User: The target is a bacterial 4Fe-4S ferredoxin-type domain-containing protein.

Target sequence: MGYHEWKSCIDACLQCAAVCNHCAASCTQEDDVNMMANCIALDMQCAAVCYTAAQLMSMGSDKAKAMCVICAELCEACGNECGKHDMKHCQECSQLCLACAQECRKMAA

Starting antibody Fv, numbered sequentially along each chain (H: heavy, L: light; target residues take no prefix): VH: EVQLVESGGGLVQPGGSLRLSCAASGLTISEYDMRWVRQAPGKGLEWVSLISHDGYTKYADSVKGRFIISRHNSKNILYLQMNSLRAEDTAVYFCARMWTIDEGPVWGQGTAVTVSA VL: DIQLTQSPSFLSASVGDRVTITCRASQGIDDALAWYQQKPGRAPKLLIYAADKLQSGVPSRFSGSGSGTVFTLTISSLQPEDFATYYCQQYESISLTFGQGTKLEIK

Co-folded model of the target and the binder:
């Protein structure tokens, strides 16, 4: 019931979590990592909540919608912050996070 | 439509100064990393400078200490202050937003700077 | 900084030929590589991003491949309008760098 109905959102969350972890790791390779600190912090938060949201949706939890509200807010914040940088990992993270936020908002409605 | 228009290029003597401007329309420069890229006559593209959306600046080693990137957010203008100019700074200077997804990057048409005695 | 070396620096070919240009990075950049075309007096035009993704509006005769440190741009059937200089550019690091360029001349 929940898994197949919510598959689009589950897949978006898993993809977003993976790209956020990739972006955070890539940001730590910069000479001055401090300029990437906000991006890294939001990447880590977004990845954590995206994994949790995907898990709850997959299990049909009655808490899945509440988690998707939080996930949408963090994904939007992460997407907006990363989307201001022009490195590939930042651009890709922004695109997937904003798409995930839209999926999570639809799920929570 | 998104546009970047450079101005302020010209002829200047070695040791002189020049300020380039890049006026943006259809895009808010404070929301993106913005860059200057130059191309000497008959040569390749060379990254010059960056200002990030949160104000962090970075420079190529060849211009560090001589060039200053800045912006005026309410005017939506990017600047490059070029001091202590040398003959090797002779180039066409482009401002750019190097975002590659969806709409792709936006480049200006360039402004020519010639440093000559 | 990440150095990009293109080969060849110059290439002369006929209309209809298959052309391949190589870009080598001094360290791994995953797939964070773009290819640009530049005609004299013009700003560079993006052809390929993320190593192998074709930019919208670019003819399908252009393709890219590679990951890590070695990348290629291929033009499958050269057209007269493809006379230009081609640049690879990495965007793995905030310190963007370009290859030295490959000038393609049509016979």
């Amino acid at each position: 019931m929940g898994y197949h109905e919510w598959k689009s959102c589950i897949d978006a969350c898993l993809q977003c979590a993976a790209v956020c972890n990739h972006c955070a790791a890539s940001c730590t390779q910069e000479d001055d990592v401090n300029m990437m600190a906000n991006c890294i912090a939001l990447d880590m938060q977004c990845a954590a909540v995206c994994y949790t949201a995907a898990q709850l949706m997959s299990m049909g939890s009655d808490k899945a919608k509440a988690m998707c509200v939080i996930c949408a807010e963090l994904c939007e914040a992460c997407g907006n912050e990363c989307g201001k940088h022009d490195m590939k990992h930042c651009q890709e993270c922004s695109q997937l996070c904003l798409a995930c936020a839209q999926e999570c908002r639809k799920m929570a409605a | 439509e998104v546009q970047l228009v450079e101005s302020g290029g010209g002829l200047v003597q070695p040791g002189g100064s020049l300020r380039l401007s890049c006026a943006a329309s259809g895009l808010t420069i404070s929301e993106y990393d913005m860059r200057w890229v130059r191309q000497a006559p008959g040569k390749g593209l060379e990254w010059v400078s960056l200002i990030s959306h949160d104000g962090y600046t970075k420079y190529a080693d060849s211009v560090k200490g001589r060039f200053i990137i800045s912006r005026h957010n309410s005017k939506n203008i990017l600047y490059l202050q070029m001091n202590s100019l040398r003959a090797e700074d002779t180039a066409v200077y482009f401002c750019a937003r190097m975002w590659t997804i969806d709409e792709g990057p936006v480049w200006g048409q360039g402004t020519a700077v010639t440093v000559s005695a | 900084d990440i150095q990009l070396t293109q080969s060849p620096s110059f290439l002369s070919a006929s209309v209809g030929d298959r052309v391949t240009i190589t870009c080598r990075a001094s360290q791994g950049i995953d797939d964070a590589l773009a290819w640009y075309q530049q005609k004299p007096g013009r700003a560079p035009k993006l052809l390929i991003y993320a190593a192998d993704k074709l930019q919208s509006g670019v003819p399908s005769r252009f393709s890219g491949s590679g990951s890590g440190t070695v990348f290629t741009l291929t033009i499958s059937s050269l057209q007269p309008e493809d006379f230009a200089t081609y640049y690879c550019q990495q965007y793995e690091s905030i310190s963007l760098t370009f290859g030295q360029g490959t000038k393609l001349e049509i016979k």

Model: Every structure and binding effect described here is a computational prediction, not a measurement.

User: Could L:A32S cost the binder some of its grip on the target?

Model: No, the predicted grip stays about as before. L:Ala32 in CDR-L1 rests against the target's Lys88, and serine does the same, with no new bond from its hydroxyl. The starting sequence remains the working design.

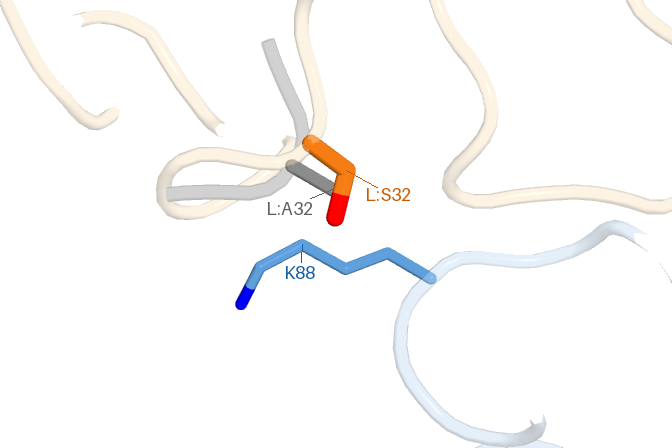
L:A32S beside Lys88, with the old side chain gray, the new one orange and target residues blue. Here and below, any dashes link polar atoms that lie close in one sampled model; some don't hold up in repeat predictions, and the text doesn't count them.

User: Does H:Y32N together with H:I101T weaken binding?

Model: No, predicted binding looks about the same. In CDR-H1, H:Tyr32 only grazes Gly83 and Lys84, and asparagine makes no lasting contact. In CDR-H3, H:Thr101 keeps isoleucine's backbone hydrogen bond to Gln91, but its packing shifts from that residue to Ser94 and Gln95, with a hydrogen bond to Ser94. Neither mutation is kept.

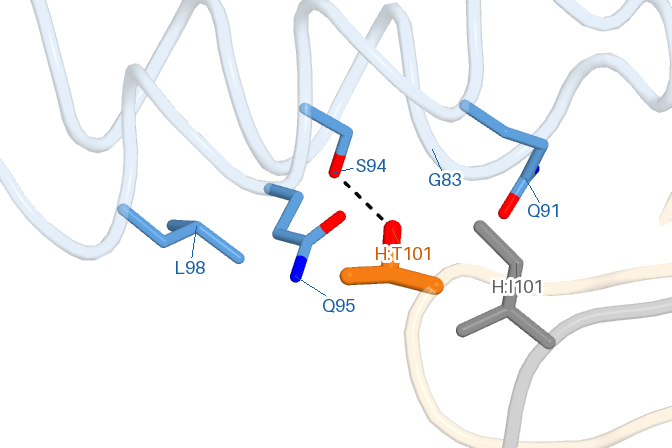
H:I101T near Gln91, Ser94 and Gln95, with the old binder laid onto the new pose.

User: Is it correct to say that H:D33Y outperforms the working design?

Model: Correct, it is predicted to bind better. H:Asp33 in CDR-H1 puts a negative charge near the target's Asp86. Tyrosine gives up a backbone hydrogen bond to Lys84 but still bonds to His85, and lies against all three residues. Replacing charge repulsion with a broad ring probably explains the gain. Elsewhere, H:Lys58 forms a salt bridge with the target's Asp31, while H:His53 loses its bond to Glu81. H:D33Y joins the working design.

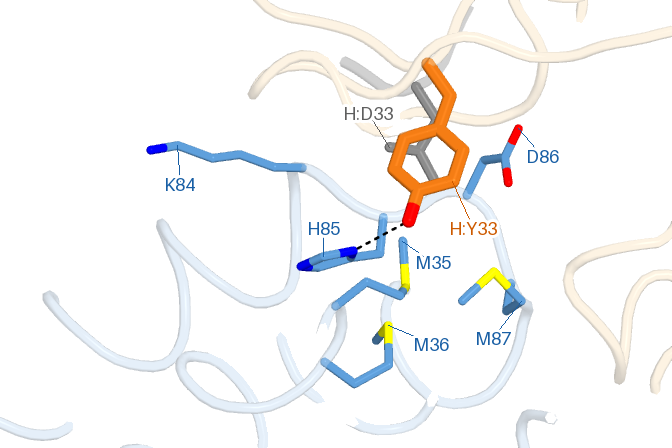
H:D33Y with Lys84, His85, Asp86 and Met87.

User: Rate H:R35Y with H:I101V: helps, hurts, or neutral?

Model: The pair hurts predicted binding badly. H:Arg35 in CDR-H1 forms a salt bridge with Asp86 in a target loop, which tyrosine merely brushes, and H:Met98 loses contact with Asp86 too. H:Val101 retains the backbone bond to Gln91. The missing bridge is the likelier cause, though this design cannot separate the mutations. Both are dropped.

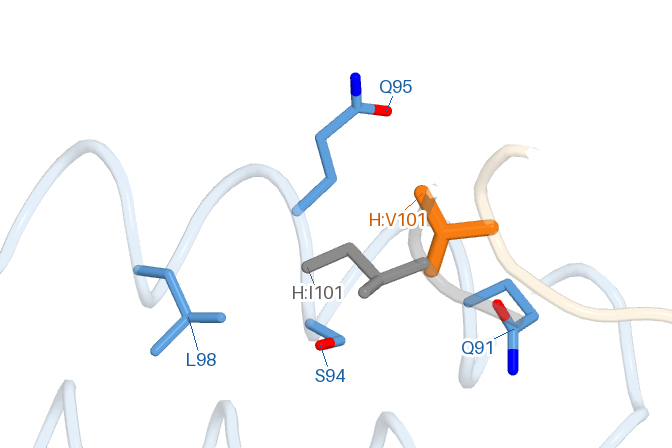
H:I101V near Gln91, Ser94, Gln95 and Leu98.

User: Would H:Y56D with L:Y91E bind better or worse than the working design?

Model: Neither, the prediction is about the same. At H:56 in CDR-H2, aspartate still touches Met35 but loses tyrosine's contact with the target's Asp32. At L:91 in CDR-L3, glutamate preserves both the packing against Lys88 and the backbone-to-backbone hydrogen bond, which needs no particular side chain. The working design is unchanged.

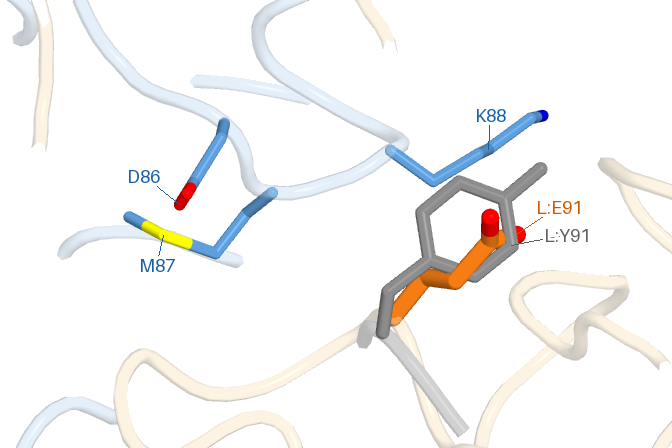
L:Y91E with Asp86, Met87 and Lys88.

User: With H:Tyr33 in place, could L:A32S cost the binder some grip?

Model: No, this time the predicted grip tightens. Serine sits against Lys88 just as alanine does, so the contacts do not explain the gain. A mutation that is neutral in one background can evidently rank differently in another. L:A32S is carried forward.

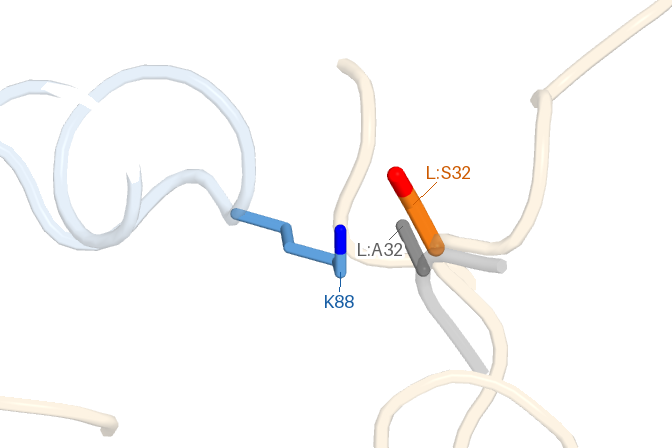
L:A32S next to Lys88.

User: Does H:Y56I weaken binding?

Model: Yes, it is predicted to. H:Tyr56 touches both Asp32 and Met35 on the target, whereas isoleucine reaches only Met35. H:Lys58 also trades its salt bridge with Asp31 for contact with Met35. The design with aspartate here suffers similar losses without a penalty, although it has a second mutation, so these contacts may not be the whole explanation. Tyrosine stays.

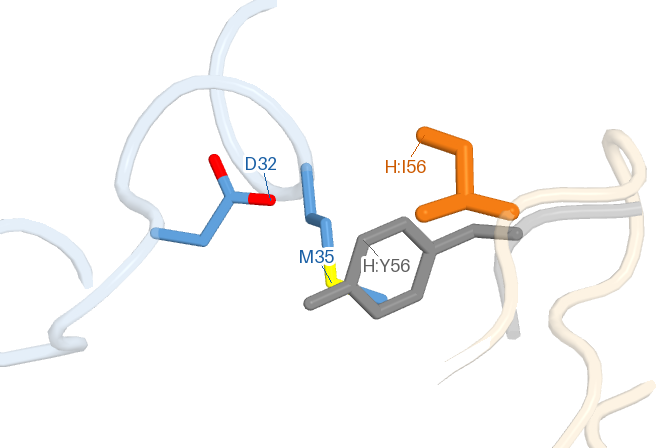
H:Y56I with the target's Asp32 and Met35.

User: Is it correct to say that L:S93K outperforms the working design?

Model: Incorrect, predicted performance is on par. L:Ser93 in CDR-L3 scarcely reaches Glu30 and Met87. The longer lysine lies against Gln29 and hydrogen-bonds to its backbone, but H:Lys58 loses its bridge to Asp31, perhaps cancelling the benefit. The mutation is not adopted.

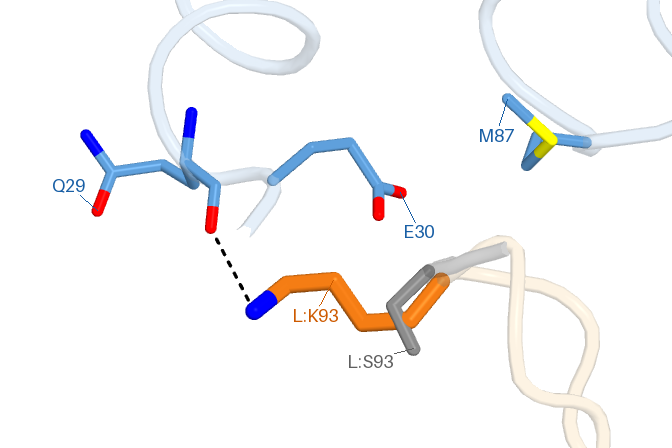
L:S93K near Gln29, Glu30 and Met87.

User: Rate H:I101Y with L:Y91D: helps, hurts, or neutral?

Model: Together they help predicted binding. H:Tyr101 keeps the backbone bond to Gln91 and the contacts with Ser94 and Gln95, and extends along that helix to Leu98, whose nonpolar side chain suits a ring. L:Asp91 holds Lys88 as tyrosine did, with no salt bridge despite its charge. H:Trp99 gains contact with Lys88 and Gln91, and H:Tyr56 hydrogen-bonds to the target's Asp32. Neither mutation can be credited alone, and both enter the working design.

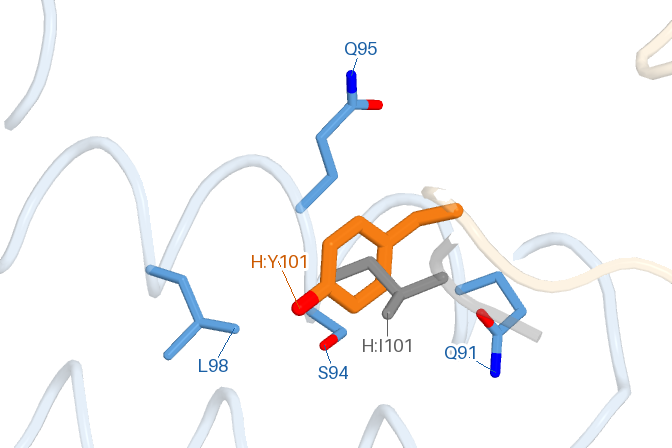
H:I101Y with Gln91, Ser94, Gln95 and Leu98.

User: Would H:R35F bind better or worse than the working design?

Model: Far worse, by prediction. Phenylalanine cannot replace arginine's salt bridge with Asp86, and the complex can no longer be modelled reliably, so there are no new contacts to interpret. This single mutation echoes the design containing H:R35Y, suggesting that Asp86 needs a positive partner here. Arginine stays.

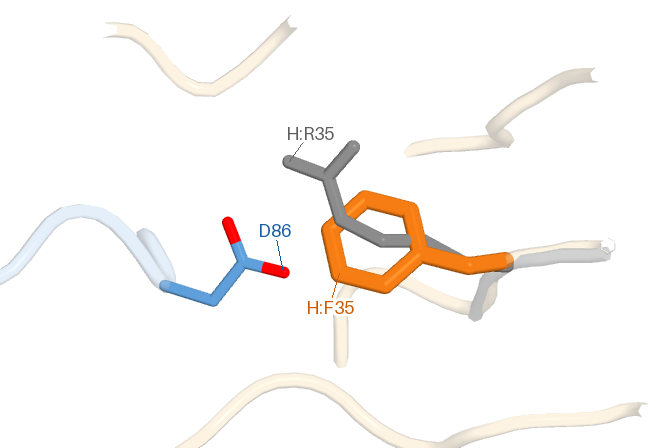
H:R35F near Asp86, with the variant laid onto the earlier design's pose.

User: Could L:S93K with L:I94S cost the binder some grip?

Model: No, the grip is predicted to tighten. L:Lys93 reaches Gln29. Next to it, L:Ile94 lies against Glu30, Met35 and Met87, with a backbone bond to Glu30. Serine gives up Met35 but adds another hydrogen bond to Glu30, a good use for a small hydroxyl. H:Lys58 now bridges to Glu30 and H:Tyr33 touches Met87, though L:Glu92 loses a bond to Ser26. Lysine alone is neutral in an earlier background, which hints at a role for serine without proving it. Both are kept.

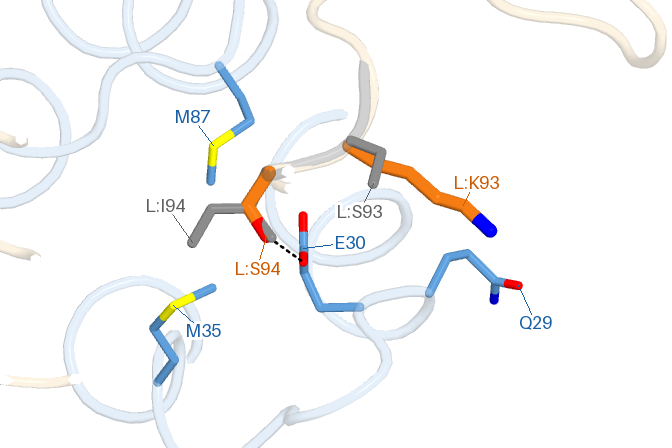
L:I94S and L:S93K with Gln29, Glu30, Met35 and Met87.

User: Does L:S32D weaken binding?

Model: Yes, predicted binding weakens. Aspartate adds a salt bridge to serine's simple contact with Lys88, but L:Asp30 loses its own bridge to that lysine, and L:Asp31 no longer packs against it. The neighboring acids probably compete for one positive charge and repel each other. Serine stays.

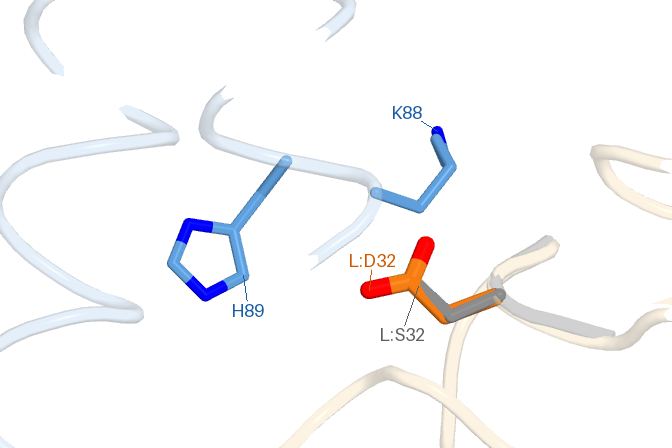
L:S32D with Lys88 and His89.

User: Is it correct to say that L:S94G outperforms the working design?

Model: Incorrect, it is predicted to underperform. Glycine retains the backbone bond to Glu30 but loses serine's other hydrogen bond to it and the contact with Met87. H:Asp54 also ends up near the like-charged Glu81. This suggests that serine's side chain contributes something beyond being small, and it is retained.

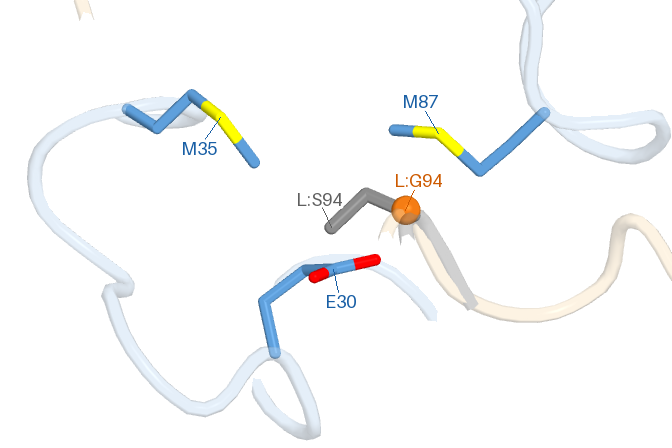
L:S94G near Glu30, Met35 and Met87.

User: Rate L:S32T with L:S94E: helps, hurts, or neutral?

Model: They hurt predicted binding severely. The serines they replace touch Lys88, Glu30 and Met87, but the variant has no trustworthy modelled arrangement to compare. Glutamate at L:94 might repel Glu30, and branched threonine might crowd Lys88, yet either explanation is a guess. Both are discarded.

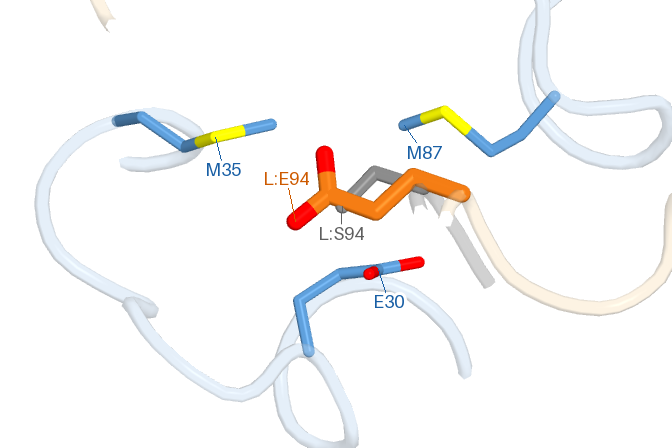
L:S94E with Glu30, Met35 and Met87.

User: Would L:S32W bind better or worse than the working design?

Model: It is expected to bind far worse. Tryptophan touches Glu92 as well as Lys88, and the heavy chain gains some contacts. However, CDR-H3 loses those of H:Met98 with Asp86, H:Trp99 with Gln91 and H:Tyr101 with Ser94. The bulky ring probably shifts the whole fit, so serine remains.

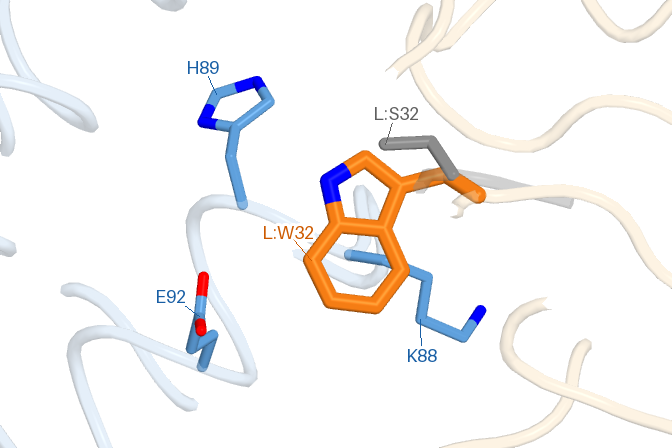
L:S32W with Lys88, His89 and Glu92.

User: Could H:H53K with L:D91Y cost the binder some grip?

Model: Yes, the predicted grip loosens greatly. H:His53 in CDR-H2 lies against Lys84 and His85, while lysine touches only Lys84, pairing like charges. H:Asp54 gains a bridge to Lys84 but comes near Glu81. L:Tyr91 keeps its hold on Lys88 and adds Met87, as H:Tyr33 loses Met87, H:Trp99 loses Lys88 and H:Thr100 loses Gln91. Earlier working designs tolerate L:Tyr91, which casts suspicion on the lysine without isolating it. Neither is kept.

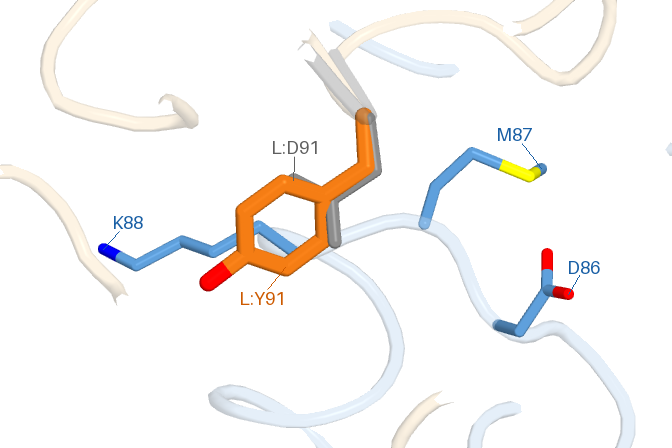
L:D91Y with Asp86, Met87 and Lys88.

User: Does H:Y56L with H:Y101D weaken binding?

Model: Yes, the prediction is weaker binding. H:Tyr56 by now touches Asn34 and hydrogen-bonds to its backbone, and leucine keeps only the Met35 contact. H:Asp101 preserves the backbone bond to Gln91 and the contact with Gln95, but loses Ser94 and Leu98. L:Asp30 also loses its bridge to Lys88. Both shorter side chains cover less of the target, so either could be responsible. The tyrosines stay.

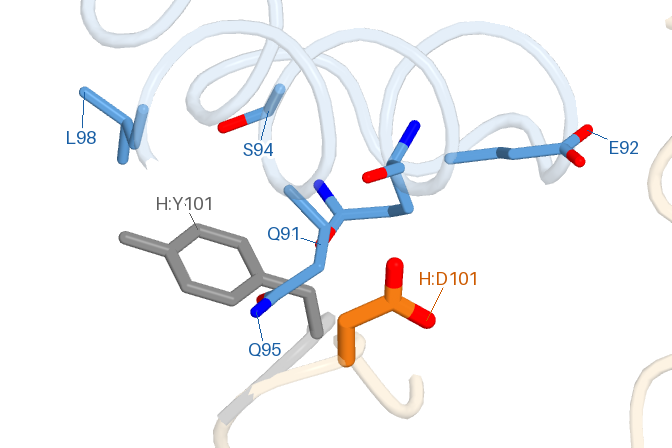
H:Y101D with Gln91, Ser94, Gln95 and Leu98.

User: Which design is best overall?

Model: The working design, carrying H:D33Y, H:I101Y, L:A32S, L:Y91D, L:S93K and L:I94S. It is predicted to bind far better than the start, with a confidently modelled interface.

Final sequence: VH: EVQLVESGGGLVQPGGSLRLSCAASGLTISEYYMRWVRQAPGKGLEWVSLISHDGYTKYADSVKGRFIISRHNSKNILYLQMNSLRAEDTAVYFCARMWTYDEGPVWGQGTAVTVSA VL: DIQLTQSPSFLSASVGDRVTITCRASQGIDDSLAWYQQKPGRAPKLLIYAADKLQSGVPSRFSGSGSGTVFTLTISSLQPEDFATYYCQQDEKSSLTFGQGTKLEIK

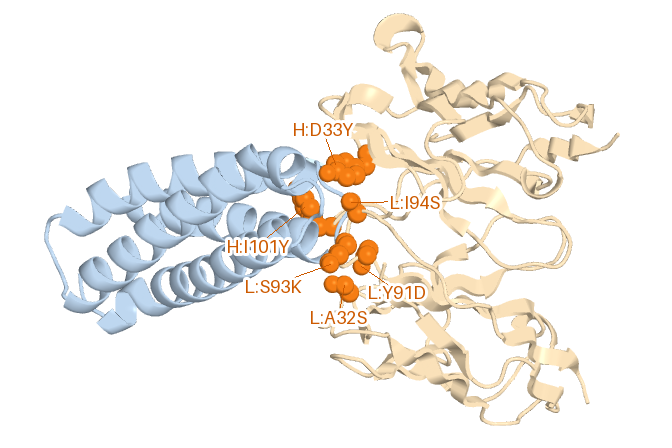
The whole final complex, with the target pale blue, the binder pale orange and side chains that differ from the start as orange spheres.

User: What does this target want from a binder?

Model: The predictions favor a close fit around the target's Lys84 to Lys88 stretch. Asp86 wants the positive charge of H:Arg35, with the ring of H:Tyr33 alongside and H:His53 against Lys84 and His85. Lys88 takes salt bridges from L:Asp30 and L:Asp31, a backbone bond from L:91, where the side chain seems less critical, and a small, uncharged neighbor in L:Ser32.

On the flanks, they favor tyrosine at H:101, reaching along the helix from Gln91 to Leu98, and at H:56, covering Asn34 and Met35. Glu30 suits the hydroxyl of L:Ser94 and the charge of H:Lys58.

They disfavor aromatic replacements for H:Arg35, an acid at H:33, acid or bulk at L:32, glycine at L:94 and aliphatic side chains at H:56. H:Lys53, H:Asp101, L:Thr32 and L:Glu94 are suspect, though each appears only with another mutation. Throughout, a new contact is best judged alongside the ones it displaces.